Side-chain changes in a nanobody directed at an acylphosphatase

A tryptophan on a surface loop, with an aspartate beside it and a helix nearby, marked the site addressed on the target, an acylphosphatase from Synechococcales. The binder was a nanobody, a single antibody variable domain. All structures and binding effects described here were predicted by computation, and none was measured in a laboratory.

Target sequence: MAKRLERDGQPNRSLRIPAERWRFRIRGLVQGVGYRAGCCRRAQELGLAGWVRNCSDGSVEVQAEGDEQRLTELRVWCEGGPPGARVDSVDGSRVATTGADWFEIRPNHFQGGALTR

Starting nanobody: QVQLVESGGGLVQPGGSLRLSCAASGFTFSDRQMNWVRQPPGKGLEWVSGISYRGKRKTYADSVEGRFTIIRDNDKKMVYLQMTSLKTEDTAVYYCAKDMIILYDEDGTYIEITSEGQGTQVTVSS

The two are predicted to dock like this:
């Protein structure tokens, strides 16, 4: 992709890409297989904001906010999931943006704890 | 290659202050959440603080809230931890971390780190 260096004789400026917020509902064998951790890792790699959570009906819900290309890449990851998952469906919709700049797993408790590495 | 280089540790008395620095390279810094974690003597790693991509959200462990402040400078690719009112319990090696996952479930809390530096030693002693 070509980098824009000049515009109307003005100094070089960064392009702004409109943010969108998408919601996914993921059904299948998707809890207890590392789905939330994998999703969070992928979303952080992509610079997306939002959250992922387990739902009581066995599904996983994601909300993610950022540019459309990065959201599409996250959806592609969600359609496959981590090793050991079986993804039966990913249902998506658009929702209002929130201006978030943080991606987390919900419910989320930031407590001190030992790392298992 | 991702590199994280921590500095600014040292020996201080209880009630003292230190500012830790983390210089980052090898990745798009402004797209990543950043964290501080620490390892007290003879113990496992514990999460200390996190900061969102643009710094709009800062989070702290209960044990440090009100005493520590996380700061980022995306232009300089730096993360800082301003520590005040230090206690002997704050003695640890402090690490800056990228792409950290904190997962809470019914059986406990899991913390995953994908990249960290060498760490910087903070010793709080009379």
């Amino acid at each position: 992709m070509a980098k824009r260096l000049e515009r109307d004789g003005q100094p070089n400026r960064s392009l702004r890409i409109p943010a969108e917020r998408w919601r996914f509902r993921i059904r299948g064998l998707v809890q207890g297989v590392g789905y939330r951790a994998g999703c969070c890792r992928r979303a952080q790699e992509l610079g997306l904001a939002g959250w992922v959570r387990n739902c009581s009906d066995g599904s996983v819900e994601v909300q993610a906010e950022g540019d459309e290309q990065r959201l599409t890449e996250l959806r592609v990851w969600c359609e496959g999931g981590p090793p050991g998952a079986r993804v039966d469906s990913v249902d998506g919709s658009r929702v209002a943006t929130t201006g978030a700049d943080w991606f987390e797993i919900r419910p989320n408790h930031f407590q001190g704890g030992a790392l298992t590495r | 290659q991702v590199q994280l280089v921590e500095s600014g540790g040292g020996l201080v008395q209880p009630g003292g202050s230190l500012r830790l620095s983390c210089a980052a390279s090898g990745f798009t810094f402004s797209d990543r959440q950043m964290n501080w974690v620490r390892q007290p003597p003879g113990k496992g790693l514990e999460w200390v603080s996190g900061i969102s991509y643009r710094g709009k959200r800062k989070t702290y462990a209960d044990s440090v809230e009100g005493r520590f402040t996380i700061i980022r400078d995306n232009d300089k690719k730096m993360v800082y931890l301003q520590m005040t009112s230090l206690k002997t319990e704050d003695t640890a090696v402090y690490y800056c971390a990228k792409d950290m996952i904190i997962l809470y479930d019914e059986d406990g809390t899991y913390i995953e780190i994908t990249s960290e530096g060498q760490g910087t030693q903070v010793t709080v002693s009379s």

Residues are numbered sequentially along each chain, without an antibody numbering scheme. In the starting model, the binder's second hypervariable loop (CDR2, around positions 52 to 57) lay against target Asp101 and Trp102. The first loop reached target Gln44, Glu45 and Arg70, and the third lay along the helix bearing Arg41. Each step altered the current lead, the best design up to that point, and was compared with it.

For the I101V variant, made in the first step, predicted binding to the target persisted essentially unchanged. Binder Ile101, in the third loop, had rested against target Ala37, Cys40 and Arg41. Valine, also branched and hydrophobic but one carbon smaller, reached the same residues, so the extra carbon appeared dispensable. The starting design remained the current lead.

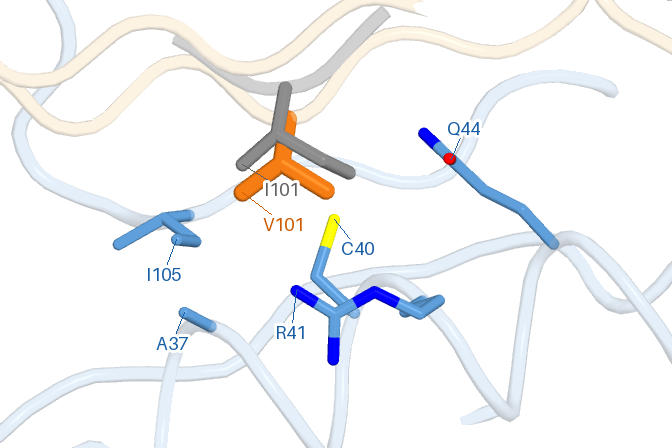
I101V near target Ala37, Cys40 and Arg41, with the old side chain in gray, the new one in orange and target residues in blue. These views use one predicted model apiece and draw its polar contacts as dashes; a bond that most other predictions lack is treated as absent in the text.

Modelled engagement of the target by the S52Y variant waned sharply. Binder Ser52 had hydrogen-bonded to target Asp101 and fitted against both it and Trp102. With tyrosine there, the nanobody could not be placed reliably on the target, which suggested too little room for an aromatic ring. Serine was kept.

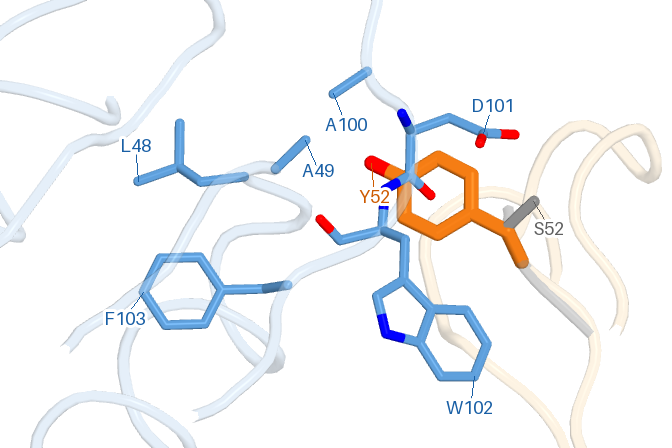
S52Y laid onto the earlier design's pose, near target Asp101, Trp102 and Phe103.

Computed binding after L103I was about the same. Leu103, in the binder's third loop, had leaned on target Ile105, whereas isoleucine only grazed Ile105 and Ala37. The nanobody shifted and brought its own Ile101 against target Ile105, perhaps making up for the looser contact. The change was not carried forward.

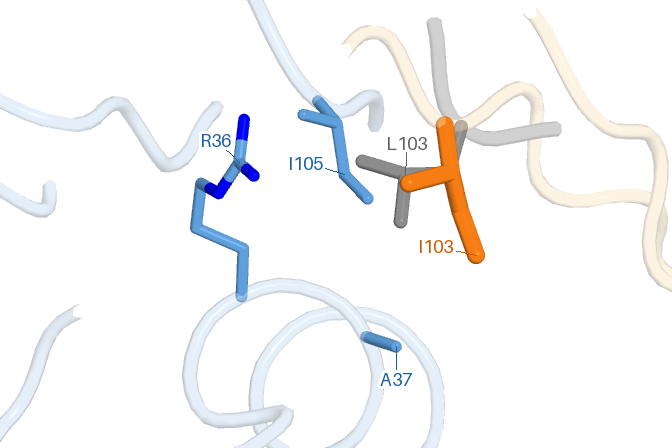
L103I beside target Arg36, Ala37 and Ile105.

Carrying Y53M, the binder was predicted to bind far better than the current lead. Tyr53 in CDR2 had lain against target Gly47, Leu48, Ala49 and Asp101 and hydrogen-bonded to the Leu48 backbone. Methionine gave up Leu48 but kept the other contacts, including a main-chain hydrogen bond with Asp101, and the nanobody settled in a different position. The contacts alone did not explain so large a gain, although a flexible side chain may have fitted between the target's loops more easily than a rigid ring. This variant became the current lead.

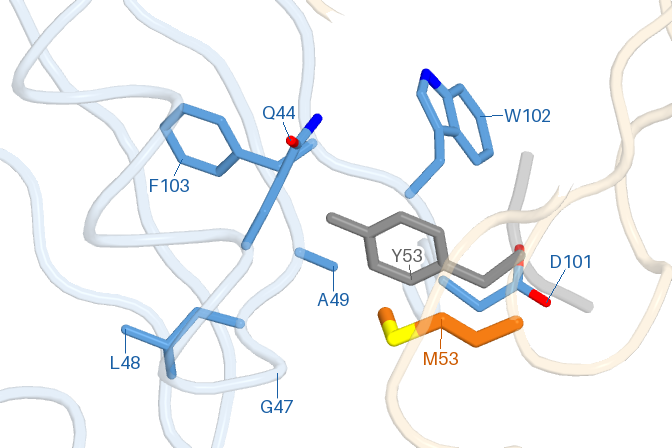
Y53M among target Gly47, Leu48, Ala49 and Asp101.

The combination of S52G, M53R and R54S was evaluated for its effect on binding, and the prediction was unfavorable. Gly52 lost the serine's hydrogen bond to target Asp101, Arg53 exchanged methionine's packing for hydrogen bonds to the backbone of target Gly47, Ala100 and Asp101, and Ser54 hydrogen-bonded to Asp101 where arginine had packed. Nearby, binder Arg57 gained contact with Asp101 but lost its salt bridge to target Glu104. The new polar contacts apparently did not repay the losses, though this step could not single out a cause. The current lead stood.

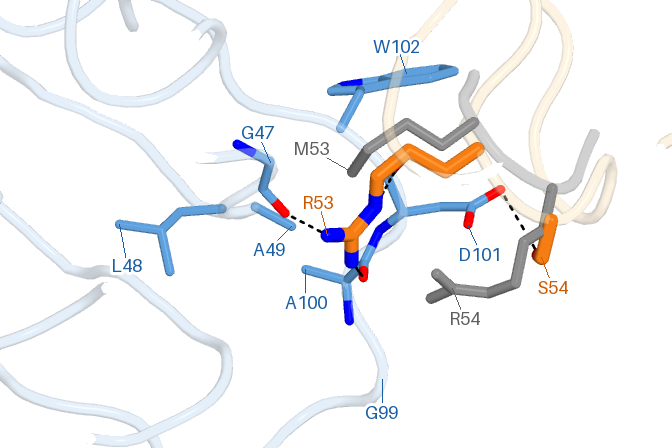
M53R and R54S near target Gly47, Ala100 and Asp101.

S52Y, now made alongside Met53, left the nanobody a far weaker binder in the prediction. Once again the serine's contacts with target Asp101 and Trp102 gave way to a complex with no dependable arrangement. A more flexible neighbor had evidently not made room for tyrosine, and the change was dropped.

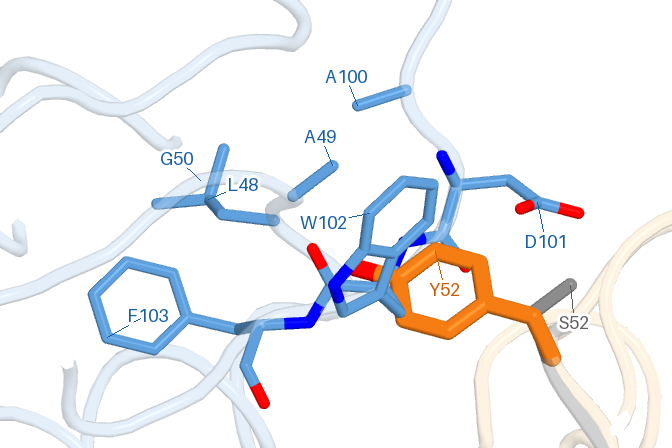
S52Y laid onto the earlier design's pose, with target Leu48, Ala49, Asp101 and Trp102.

For the variant with S52N, Y104W and E112Y, predicted binding deteriorated greatly. These changes removed the serine next to target Asp101, enlarged a third-loop residue that had no consistent target contact, and took away the charge by which binder Glu112 paired with target Arg41. No trustworthy model of the complex emerged. Crowding at position 52 and loss of the salt bridge were both plausible causes, but the effects could not be separated, and none of the changes was kept.

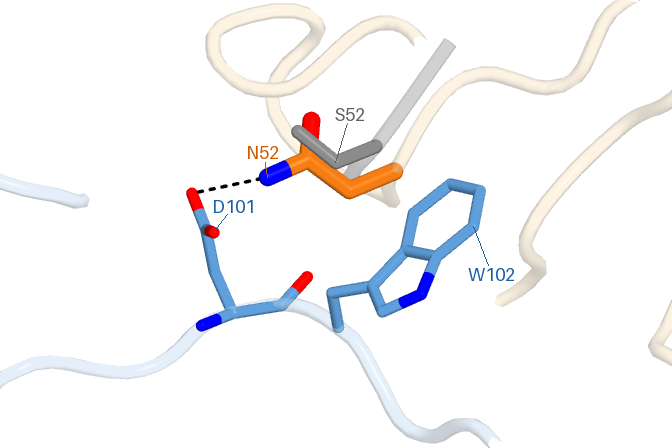
S52N beside target Asp101 and Trp102.

Modelled engagement of the target by the S52G variant intensified. Glycine only brushed target Asp101 and Trp102 and could not supply serine's hydroxyl. The nanobody moved, however, so that the backbones of its Met53 and Arg57 gained hydrogen bonds to Asp101 and its Lys56 reached the backbone of target Thr98. Removing the side chain probably let CDR2 close more snugly around the aspartate, whose carboxylate is a good partner for backbone NH groups. This variant became the current lead. The result also implied that the earlier combination containing S52G had suffered from M53R, R54S or both.

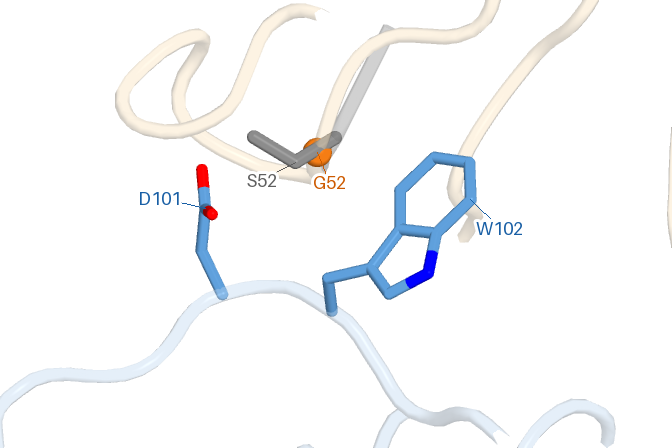
S52G beside target Asp101 and Trp102.

Computed binding after R57K, M100V and T114S together was stronger. Binder Lys57 kept arginine's packing against target Trp102 and its backbone hydrogen bond to Asp101, but not the salt bridge to Glu104. In the third loop, Val100 bonded to target Gln44 through its backbone as methionine had, while binder position 114 made no lasting contact before or after. Binder Leu103 also lost touch with target Arg36. These contacts did not account for the gain, and no single change could be credited. All three passed into the current lead.

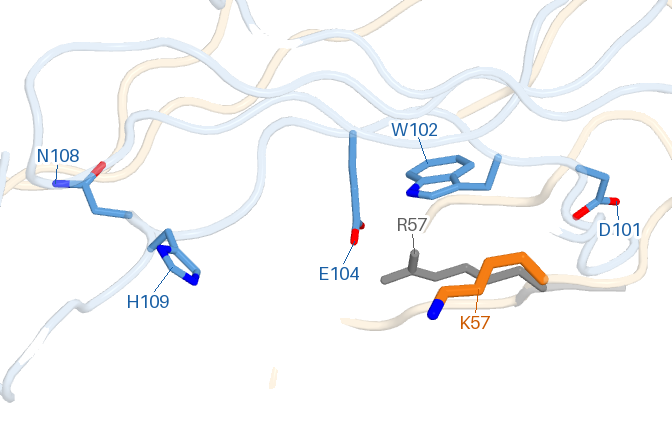
R57K near target Asp101, Trp102 and Glu104.

Carrying I101V in this new background, the binder was expected to bind much like the current lead. Isoleucine here touched target Cys40 and Arg41, and valine touched these and Ala37. As before, this face of the helix seemed to accept either branched side chain, and isoleucine stayed.

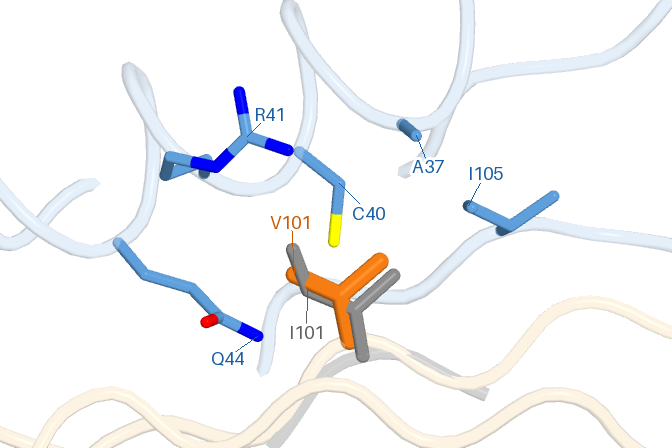
I101V against target Ala37, Cys40 and Arg41.

G55Y was evaluated next, and its predicted effect on binding was unfavorable. Binder Gly55 had offered target Asp101 a backbone hydrogen bond, which tyrosine kept while adding packing against Gly99 and Asp101. The nanobody shifted, and its Arg54 gained a salt bridge to target Asp67 but lost hydrogen bonds to the backbone of Gly99 and Ala100. Binder Met53 traded its packing against Asp101 for Leu48. Glycine allows turns that other residues adopt poorly, so tyrosine may have distorted CDR2. Glycine was retained.

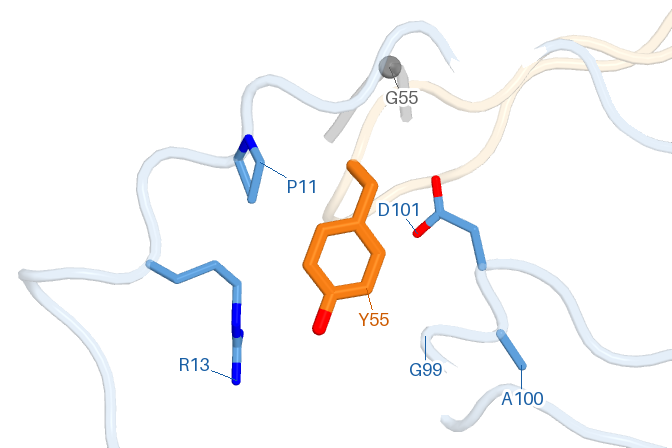
G55Y, with the old binder laid onto the new pose, near target Gly99, Ala100 and Asp101.

Q33Y left the nanobody a far weaker binder by prediction. Gln33, in the first loop, had lain against target Gln44 and Trp102 and hydrogen-bonded to the backbone of Phe103. Tyrosine touched all of these but bonded to the backbone of target Leu48 instead. Meanwhile binder Asp99 lost contact with target Gln44, and binder Ile101 with Cys40. The bulkier ring seemed to sacrifice a well-placed hydrogen bond and disturb the third loop, and the change was set aside.

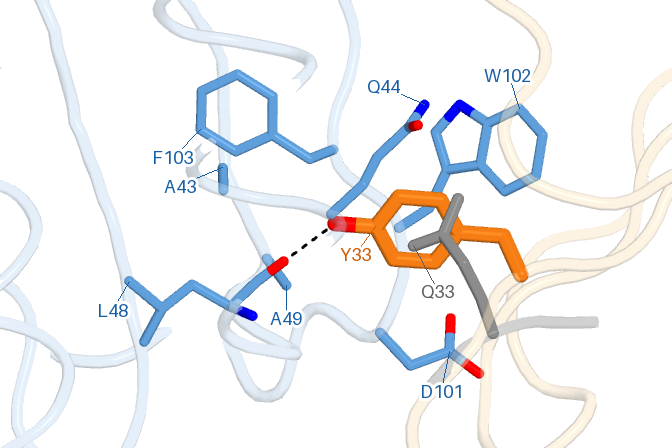
Q33Y among target Gln44, Leu48, Trp102 and Phe103.

For the variant with G52L, M53N and R54S, computed binding deteriorated severely. In the current lead, Met53 had rested against target Gly47 and Asp101, and Arg54 had bonded to the backbone of Gly99 and Ala100. The variant had no reliable placement from which to read new contacts. Crowding by leucine would have agreed with the other results at position 52, but the accompanying changes may also have contributed. None was adopted.

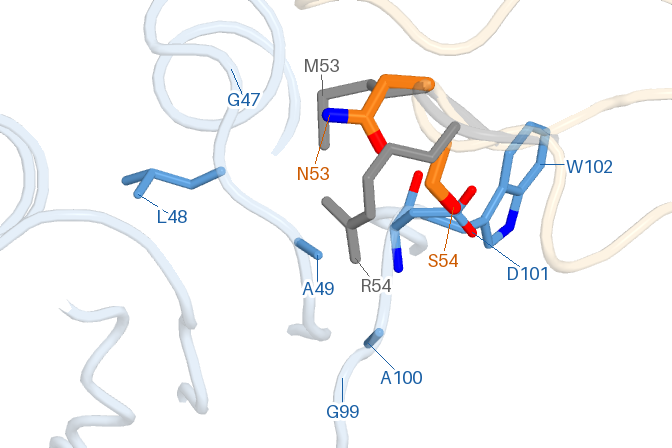
M53N and R54S laid onto the earlier design's pose, near target Gly47, Gly99, Ala100 and Asp101.

Predicted engagement of the target by the G52K variant waned steeply. Glycine had made only glancing contact with target Asp101 and Trp102, and with lysine no convincing complex was found. A positive charge might seem a natural partner for aspartate, but the long side chain probably had nowhere to go. Glycine stayed.

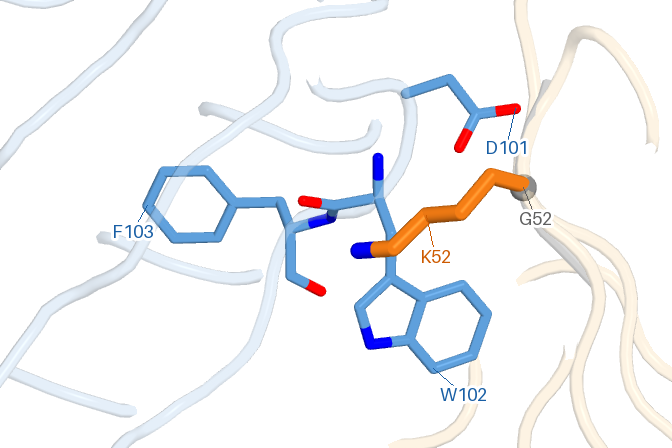
G52K laid onto the earlier design's pose, beside target Asp101, Trp102 and Phe103.

Modelled binding after G50V was far weaker. Binder Gly50, on the strand leading into CDR2, had scarcely met target Trp102, whereas valine pressed against the ring. The nanobody moved, gaining contacts that included a salt bridge from its Arg54 to target Asp101, but its Lys56 lost hold of target Thr98 and Gly99. Valine may have filled space that the tryptophan needed, and the change was rejected.

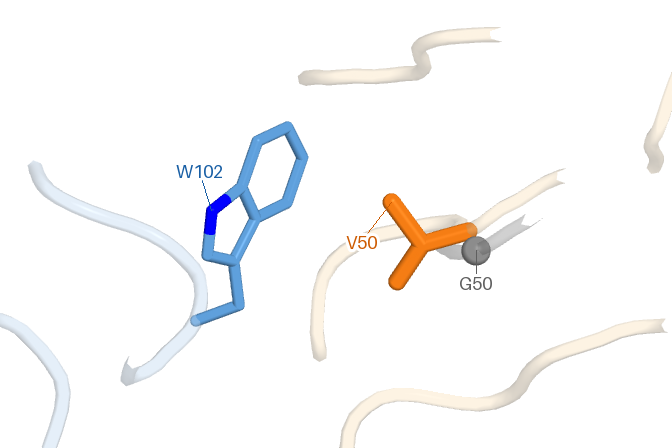
G50V beside target Trp102.

The best design of the series therefore carried S52G, Y53M, R57K, M100V and T114S. It was predicted to bind far better than the starting nanobody, and its interface was modelled with confidence.

Final nanobody: QVQLVESGGGLVQPGGSLRLSCAASGFTFSDRQMNWVRQPPGKGLEWVSGIGMRGKKKTYADSVEGRFTIIRDNDKKMVYLQMTSLKTEDTAVYYCAKDVIILYDEDGTYIEISSEGQGTQVTVSS

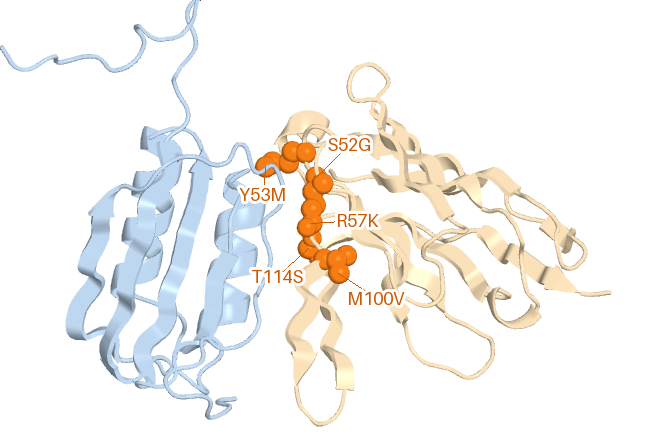
The whole final complex, with the target in pale blue, the binder in pale orange and the side chains that differ from the start as orange spheres.

The predictions favored a binder that surrounded target Asp101 with backbone hydrogen bonds from positions 53 to 57 and left room for Trp102. This meant glycine at binder positions 50, 52 and 55, flexible methionine at 53, and Arg54 and Lys56 reaching the target backbone from Thr98 to Ala100. Binder Lys57 and Gln33 lay against Trp102, with the glutamine also bonding to the Phe103 backbone. In the third loop, aliphatic side chains served about equally: isoleucine or valine at 101, and leucine or isoleucine at 103. Salt bridges from binder Asp31 to target Arg70 and from binder Glu112 to target Arg41 also featured, although neither was tested alone. The predictions disfavored added bulk at binder positions 50, 52 and 55 and tyrosine at 33, even where the larger residue made new contacts of its own.